Shaping an antibody Fv against a halobacterial SRPBCC domain-containing protein

This site on an SRPBCC domain-containing protein from Halobacteria poses a mixed chemical problem. A binder has to cover leucines and phenylalanines, several of them on loops, while accommodating the charged side chains and polar backbone beside them.

Target sequence: MRTIRTAVEIDASPSAVWDVLTDFSSYPAWNPHVPHASGDLRVGEAVDIVVRREGGKDRSMTVTITALEPERRLEWVGKLLSPRLFEGRHTLELEPLGEERTRLVNREELSGVFARFATTDEPERDYEAMNRALKTRVERAPSIA

Starting Fv: VH: QVQLQESGPGLVKPSETLSLTCTVSGFSDTNFFLHWVRQAPGKGLEWLGVIFDDGVHQYNTPFTSRLTISVDTSKNQFSLKLSSVTAADTAVYYCARGDMFVFYHWGQGTLVTVSS VL: EIVLTQSPDFQSVTPKEKVTITCRASDSVGFFLHWYQQKPDQSPKLLIKHDDDPESGIPSRFSGSGSGTDFTLTINSLEAEDAATYYCQQISTDTITFGQGTKLEIK

Predicted starting complex, target first:
Amino acid sequence: MRTIRTAVEIDASPSAVWDVLTDFSSYPAWNPHVPHASGDLRVGEAVDIVVRREGGKDRSMTVTITALEPERRLEWVGKLLSPRLFEGRHTLELEPLGEERTRLVNREELSGVFARFATTDEPERDYEAMNRALKTRVERAPSIA
Amino acid sequence: QVQLQESGPGLVKPSETLSLTCTVSGFSDTNFFLHWVRQAPGKGLEWLGVIFDDGVHQYNTPFTSRLTISVDTSKNQFSLKLSSVTAADTAVYYCARGDMFVFYHWGQGTLVTVSS
Amino acid sequence: EIVLTQSPDFQSVTPKEKVTITCRASDSVGFFLHWYQQKPDQSPKLLIKHDDDPESGIPSRFSGSGSGTDFTLTINSLEAEDAATYYCQQISTDTITFGQGTKLEIK
């Protein structure tokens, strides 16, 4: 099993970050790593996503929502062929650091017997790009007083 | 250089079990896995399943009740058994090796005919 | 299950022609699409891996392109030895599937 973990601090409330993360229709406007996501955002439901890697081609996949904990955790799982052969678990966790400050932990866990063949040399770059884009998007949104 | 060779009986009677062996040579590295693929005469390719050298496996859904794929690492041999065969199981059977998504190496294939 | 549909099923071709074979997926291909060549009475041989990456030793006249649901194998300046059946192949959340094949014959 291999774990990729990146993090960013965002000068916004967990609610503001959550609203951007759960608005799949806006992903094409800000998300460089997942430029498209569509489907019912509900635990157990399938969502079609597009994954973009730096210098690579867009890849489409179907994932299942496995966690949707408001303002705390969004998680989805994708598999190729069988979970025992390959499974990717992508988790976006929000940790409040104050009323208007949030830490995002962006984690992916790759498991199954094929996991050792599915990693790239520098996978953190794509997740870090997503983290920066989310921070920029959320911090540019007007605050409601 | 990886080499794969299928072996087994070329004729099997209906309702009996088709049994094949794939012998793998020419590699010395880490984990490897083997796919079984078949091709009915004049038809396209059909994936049957995959197995790793530690016994982890996955079968194509239509075959889950009839198919058994196994490995004997001491002999570098992979086996396929397909039970309760009919004429529809007549095909050339290939073993193939590759990465998770690509079949780089194929055996020569062995024709199995299901006939009385 | 993702169904791969190739076009055409069969084509009679003349040497030096540019030949285009398409592979259309019923839903977006998750990772990669691959192309194989099978000459009569031979095992399949990998031509193009990962959508557009020719395998070592494959002549430069073969190229692959596409993404999502639409993929193309192109043979620039066909040679007589290219008469064969061509298959696309993908892996999905459910299974590995092949297209039905495209047979090229000379003349």

Every structure here is a model, and each gain, loss or lack of change is estimated by computation rather than measured. HC and LC mark residues of the binder's heavy and light chains, and unmarked residues belong to the target. Numbering runs sequentially along each chain, not by an antibody scheme.

1. LC T93M, in CDR-L3, leaves predicted binding about level with the starting design. The threonine rests against Lys79 and makes a backbone hydrogen bond to it. Methionine keeps the packing and reaches Thr62, while its backbone bonds to Leu81 instead. The trade appears even, and the start remains the running best.

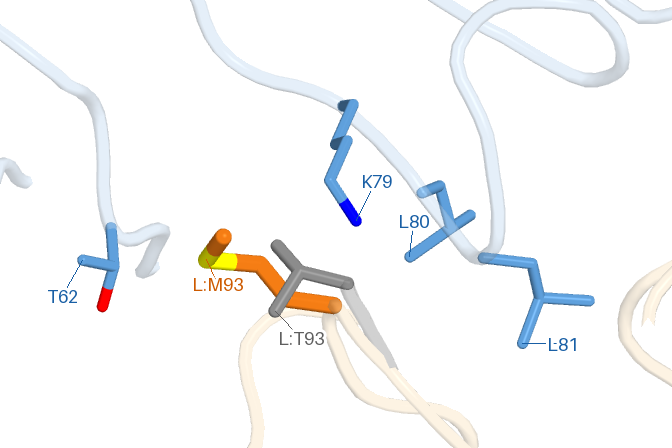
LC T93M is shown with the old side chain in gray, the new one in orange, and target Thr62, Lys79, Leu80 and Leu81 in blue. The close-ups each come from a single predicted structure, whose polar contacts are dashed; the text goes by what most predictions agree on, which may be fewer bonds.

2. HC F52P, in CDR-H2, underperforms the start in silico. The phenylalanine covers a hydrophobic cluster of Leu85, Val113 and Phe114. Proline removes the aromatic ring and constrains the backbone, either of which could matter, but the variant cannot be placed reliably enough to tell.

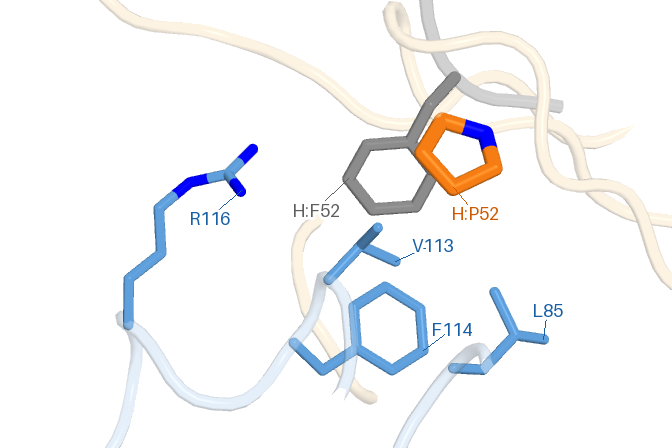
HC F52P is shown with target Leu85, Val113, Phe114 and Arg116.

3. HC F52I is predicted to bind worse than the start. Isoleucine is nonpolar, so hydrophobicity alone seems insufficient to replace the ring against that cluster. The pose is again too uncertain to read new contacts, and phenylalanine stays.

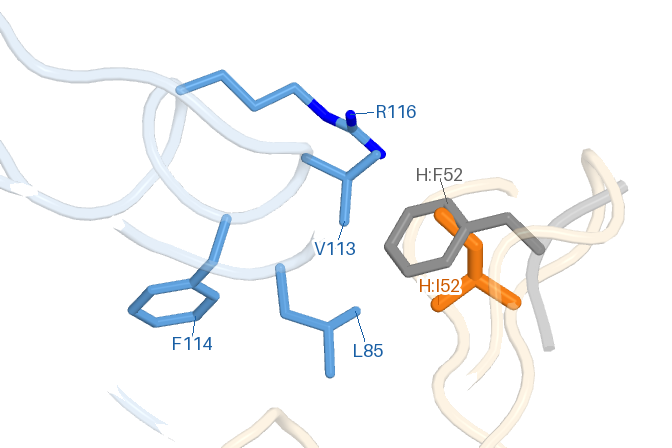
HC F52I appears beside target Leu85, Val113, Phe114 and Arg116.

4. LC I91L, in CDR-L3, makes no appreciable difference to the modelled interface. Both isomers lie against Leu80 and Leu81, which suggests that this contact tolerates a shift in branching. The running best keeps isoleucine.

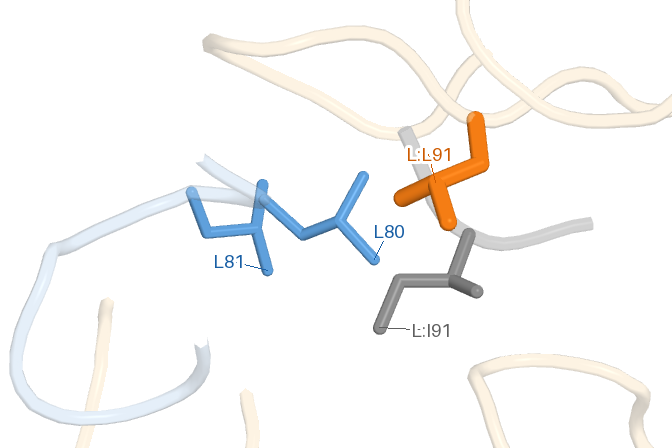
LC I91L is drawn with target Leu80 and Leu81.

5. With HC M100F, in CDR-H3, predicted binding is essentially unchanged. Methionine touches Phe86, Phe114 and Ala118, whereas phenylalanine meets Phe114 and Phe117. The ring seems only to exchange one set of nonpolar partners for another, and it is not carried forward.

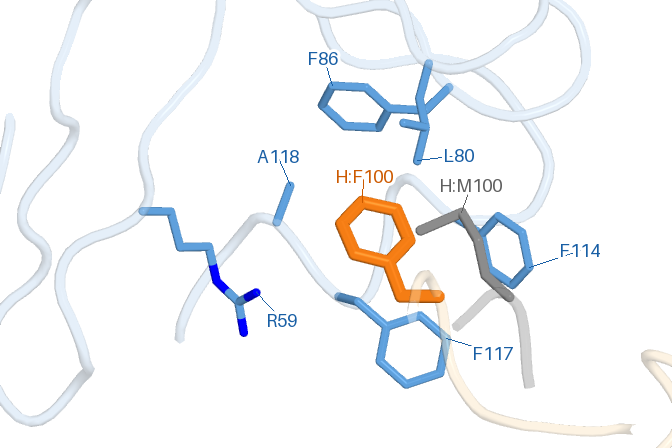
HC M100F is shown among target residues including Phe86, Phe114, Phe117 and Ala118.

6. HC M100L outperforms the start in silico and becomes the running best. Leucine keeps Phe114 but trades Phe86 and Ala118 for Leu80, Leu81 and Leu85. Its forked tip probably fits this leucine-rich patch better than methionine's flexible chain or a flat ring. Elsewhere, HC Asn31 gains a hydrogen bond to Arg116 and HC Phe33 picks up Leu85 and Val113, although LC Ser92 loses its backbone bond with Leu81.

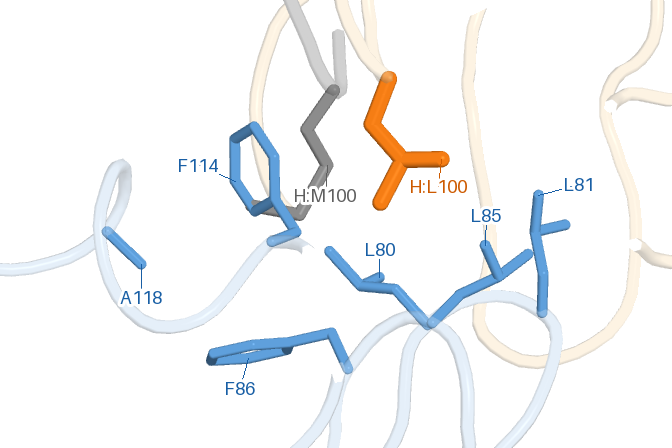
HC M100L appears with target Leu80, Leu81, Leu85, Phe86, Phe114 and Ala118.

7. Next door in CDR-H3, HC F101V is predicted to strengthen binding and joins the running best. The phenylalanine touches Leu80 and Phe114, and valine retains only Phe114, so the contacts alone do not explain the gain. One possibility is that a smaller side chain eases crowding beside HC Leu100, which also reaches Leu80.

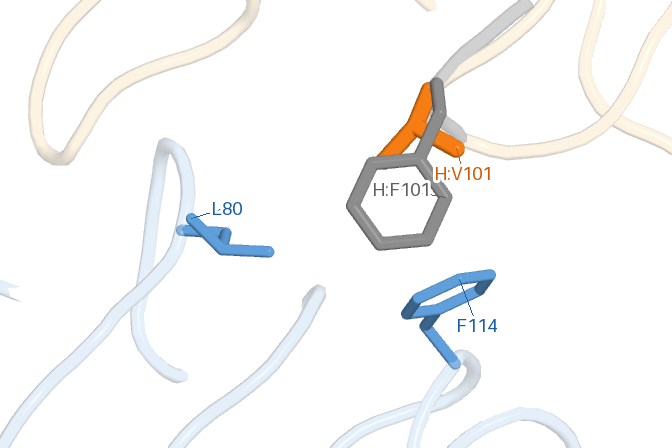
HC F101V is drawn with target Leu80 and Phe114.

8. This round pairs LC D52L in CDR-L2 with LC T93S in CDR-L3, and the modelled interface improves. At LC position 52, a salt bridge with Lys57 gives way to leucine packing against the same lysine, plausibly along its aliphatic stem. Serine preserves the threonine's packing on Lys79 and its backbone bonds to Lys79 and Leu81. Nearby, LC Ser28 and LC Gly30 each gain a hydrogen bond to Ser60, and LC Phe32 leaves Lys57 and takes over Leu80 from LC Phe31. Both replacements enter the running best, and neither can be credited separately.

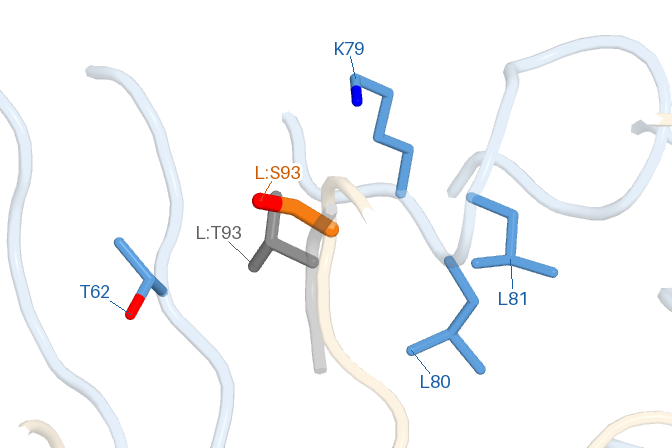
LC T93S is shown with target Thr62, Lys79, Leu80 and Leu81.

9. LC G30D, in CDR-L1, is predicted to weaken binding relative to the running best. Glycine hydrogen-bonds to Ser60 through its backbone. Aspartate engages further along the target strand, pairing with and packing against Met61 and bonding to Thr62. LC Phe31 gains contacts, but LC Ser28 loses Ser60, LC Phe32 loses Leu80 and LC Leu52 loses Lys57. A side chain here seems to shift the loop's register, so glycine stays.

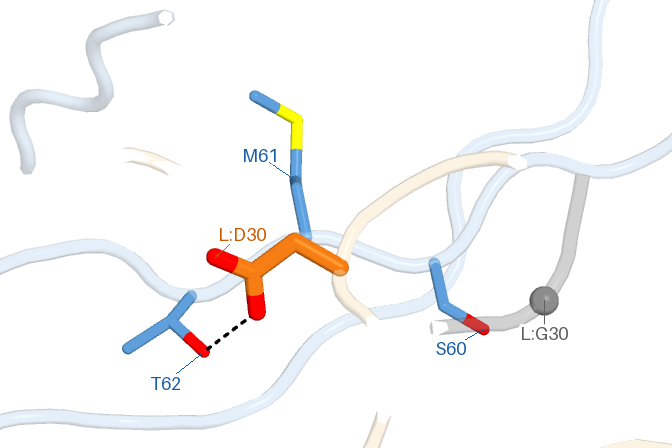
LC G30D is shown near target Ser60, Met61 and Thr62, with the old binder laid onto the new pose.

10. With LC L52F, the modelled interface deteriorates. Leucine leans on Lys57, whereas phenylalanine finds no lasting partner on the target. In CDR-L1, LC Ser28 switches from Ser60 to Asp48, and LC Gly30 loses its backbone pairing with Ser60. The ring may be too bulky to settle beside the lysine, and leucine is retained.

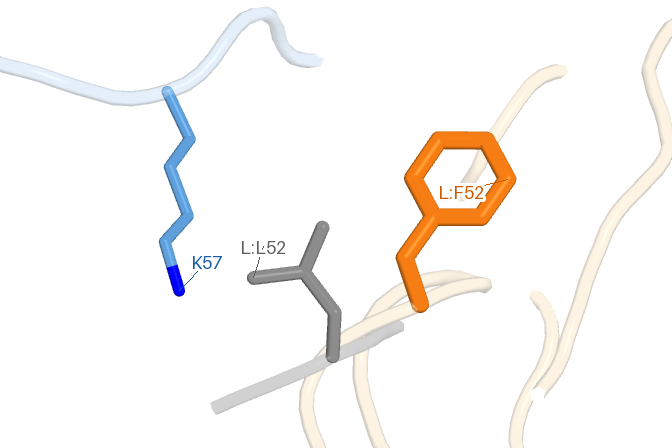
LC L52F is drawn with target Lys57.

11. LC G30H is predicted to bind far worse than the running best and is set aside. Histidine lies across Ser60, Met61 and Thr62, but the glycine's backbone bonds to Ser60 disappear, as does the bond from LC Ser28. As with aspartate, new contacts apparently cannot make up for the close backbone approach that glycine allows.

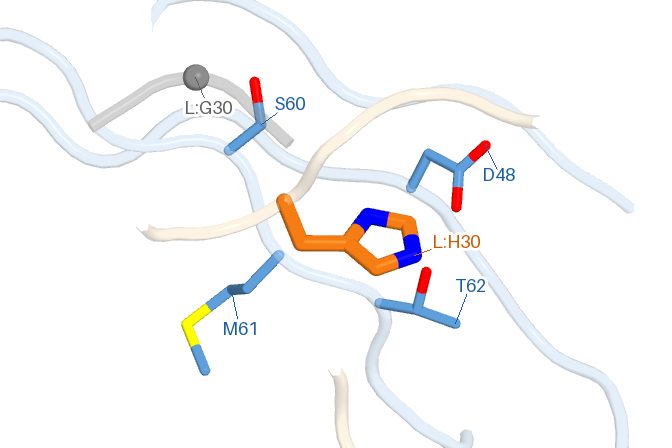
LC G30H appears near target Asp48, Ser60, Met61 and Thr62, with the old binder superposed on the new pose.

12. LC T95V, in CDR-L3, underperforms the running best in silico. Both residues only graze Leu81, so direct contact offers no explanation. Exchanging a hydroxyl for a methyl may act through loop conformation, since HC Val101 loses Phe114 and LC Ser28 loses Ser60. Threonine is kept.

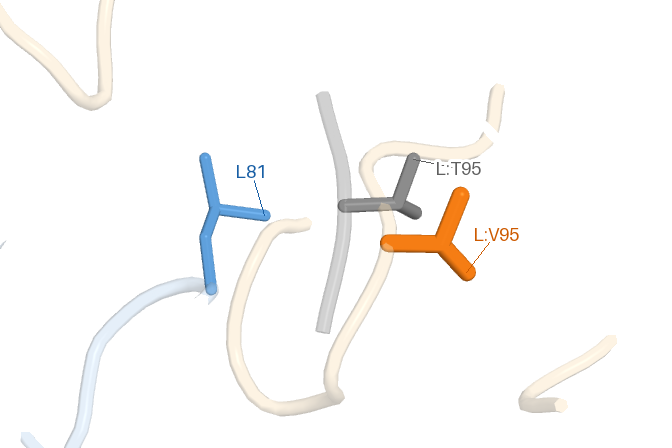
LC T95V is shown with target Leu81.

13. HC N31V, in CDR-H1, is predicted to weaken binding sharply. Asparagine hydrogen-bonds to Arg116 and sits against Phe117. Valine has no polar side-chain group to offer the arginine and holds no steady contact with the target. HC Val101 also loses Phe114 and LC Gly30 its bonds to Ser60, suggesting a disturbance across both chains. The running best is unchanged.

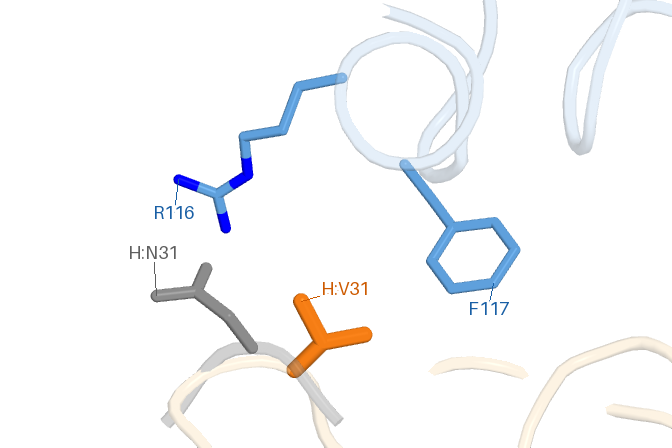
HC N31V is drawn with target Arg116 and Phe117.

14. HC F52I, now made on the current running best, underperforms it by a wide margin in silico. Here phenylalanine spans Val113 and Phe117, while isoleucine reaches only Val113, and the bonds from LC Ser28 and LC Gly30 to Ser60 are lost. Together with rounds 2 and 3, this points to a need for the ring's breadth and reach, and phenylalanine stays.

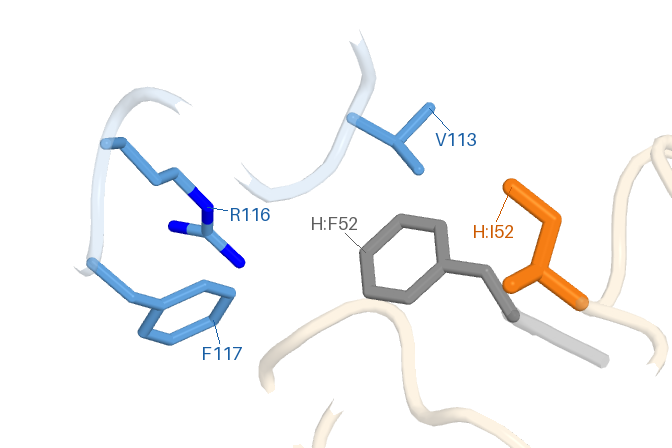
HC F52I appears with target Val113, Arg116 and Phe117.

15. With HC L100V, the modelled interface deteriorates severely, and the replacement is dropped. Leucine bridges Leu80, Leu85 and Phe114, but valine, one carbon shorter, keeps only Phe114. HC Val56 also loses Leu85, and HC Asp99 loses Phe114. Because the larger methionine and phenylalanine also trail leucine, shape probably matters as well as length.

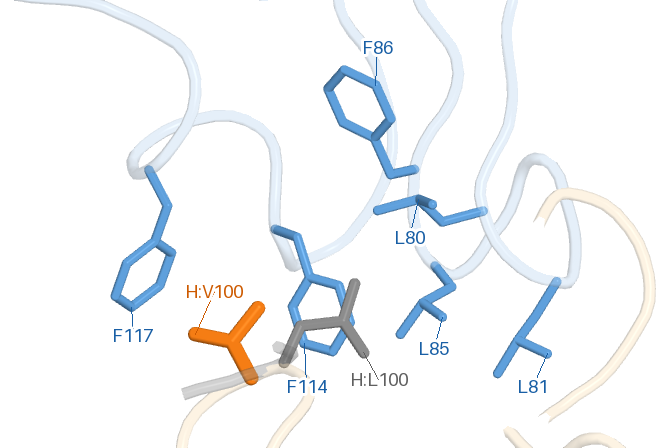
HC L100V is shown among target residues including Leu80, Leu85 and Phe114.

The best design overall comes from round 8 and carries HC M100L, HC F101V, LC D52L and LC T93S. It is predicted to bind far better than the start, although confidence in its modelled interface is moderate.

Final Fv: VH: QVQLQESGPGLVKPSETLSLTCTVSGFSDTNFFLHWVRQAPGKGLEWLGVIFDDGVHQYNTPFTSRLTISVDTSKNQFSLKLSSVTAADTAVYYCARGDLVVFYHWGQGTLVTVSS VL: EIVLTQSPDFQSVTPKEKVTITCRASDSVGFFLHWYQQKPDQSPKLLIKHDLDPESGIPSRFSGSGSGTDFTLTINSLEAEDAATYYCQQISSDTITFGQGTKLEIK

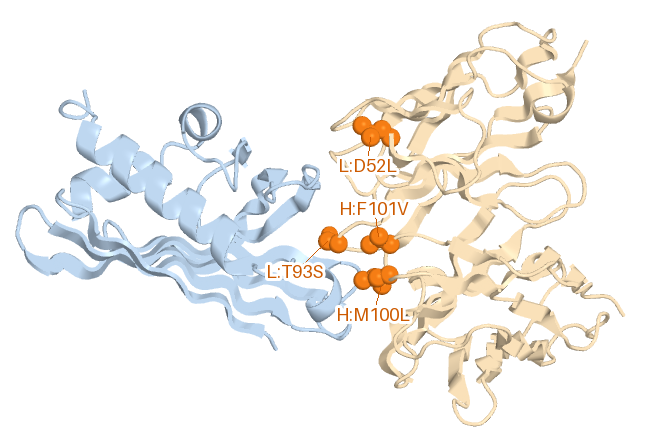
The whole final complex is shown with the target in pale blue, the binder in pale orange, and side chains that differ from the start as orange spheres.

On the hydrophobic patch, the predictions favor closely matched shapes: leucine at HC 100 to bridge Leu80, Leu85 and Phe114, valine rather than phenylalanine at HC 101, and phenylalanine at HC 52 across Val113 and Phe117. LC 91 accepts either isoleucine or leucine against Leu80 and Leu81.

At the polar margins, they favor asparagine at HC 31 facing Arg116, and glycine at LC 30, whose backbone joins LC Ser28 in bonding to Ser60. Leucine at LC 52, against Lys57, and serine at LC 93, with its backbone bonds to Lys79 and Leu81, are supported only as a pair.

The models argue against adding a side chain at LC 30, removing the ring at HC 52, putting a ring at LC 52, or placing valine at HC 31, HC 100 or LC 95. Many of these replacements also cost hydrogen bonds to Ser60, even when made in another loop, so those bonds are worth checking after any change.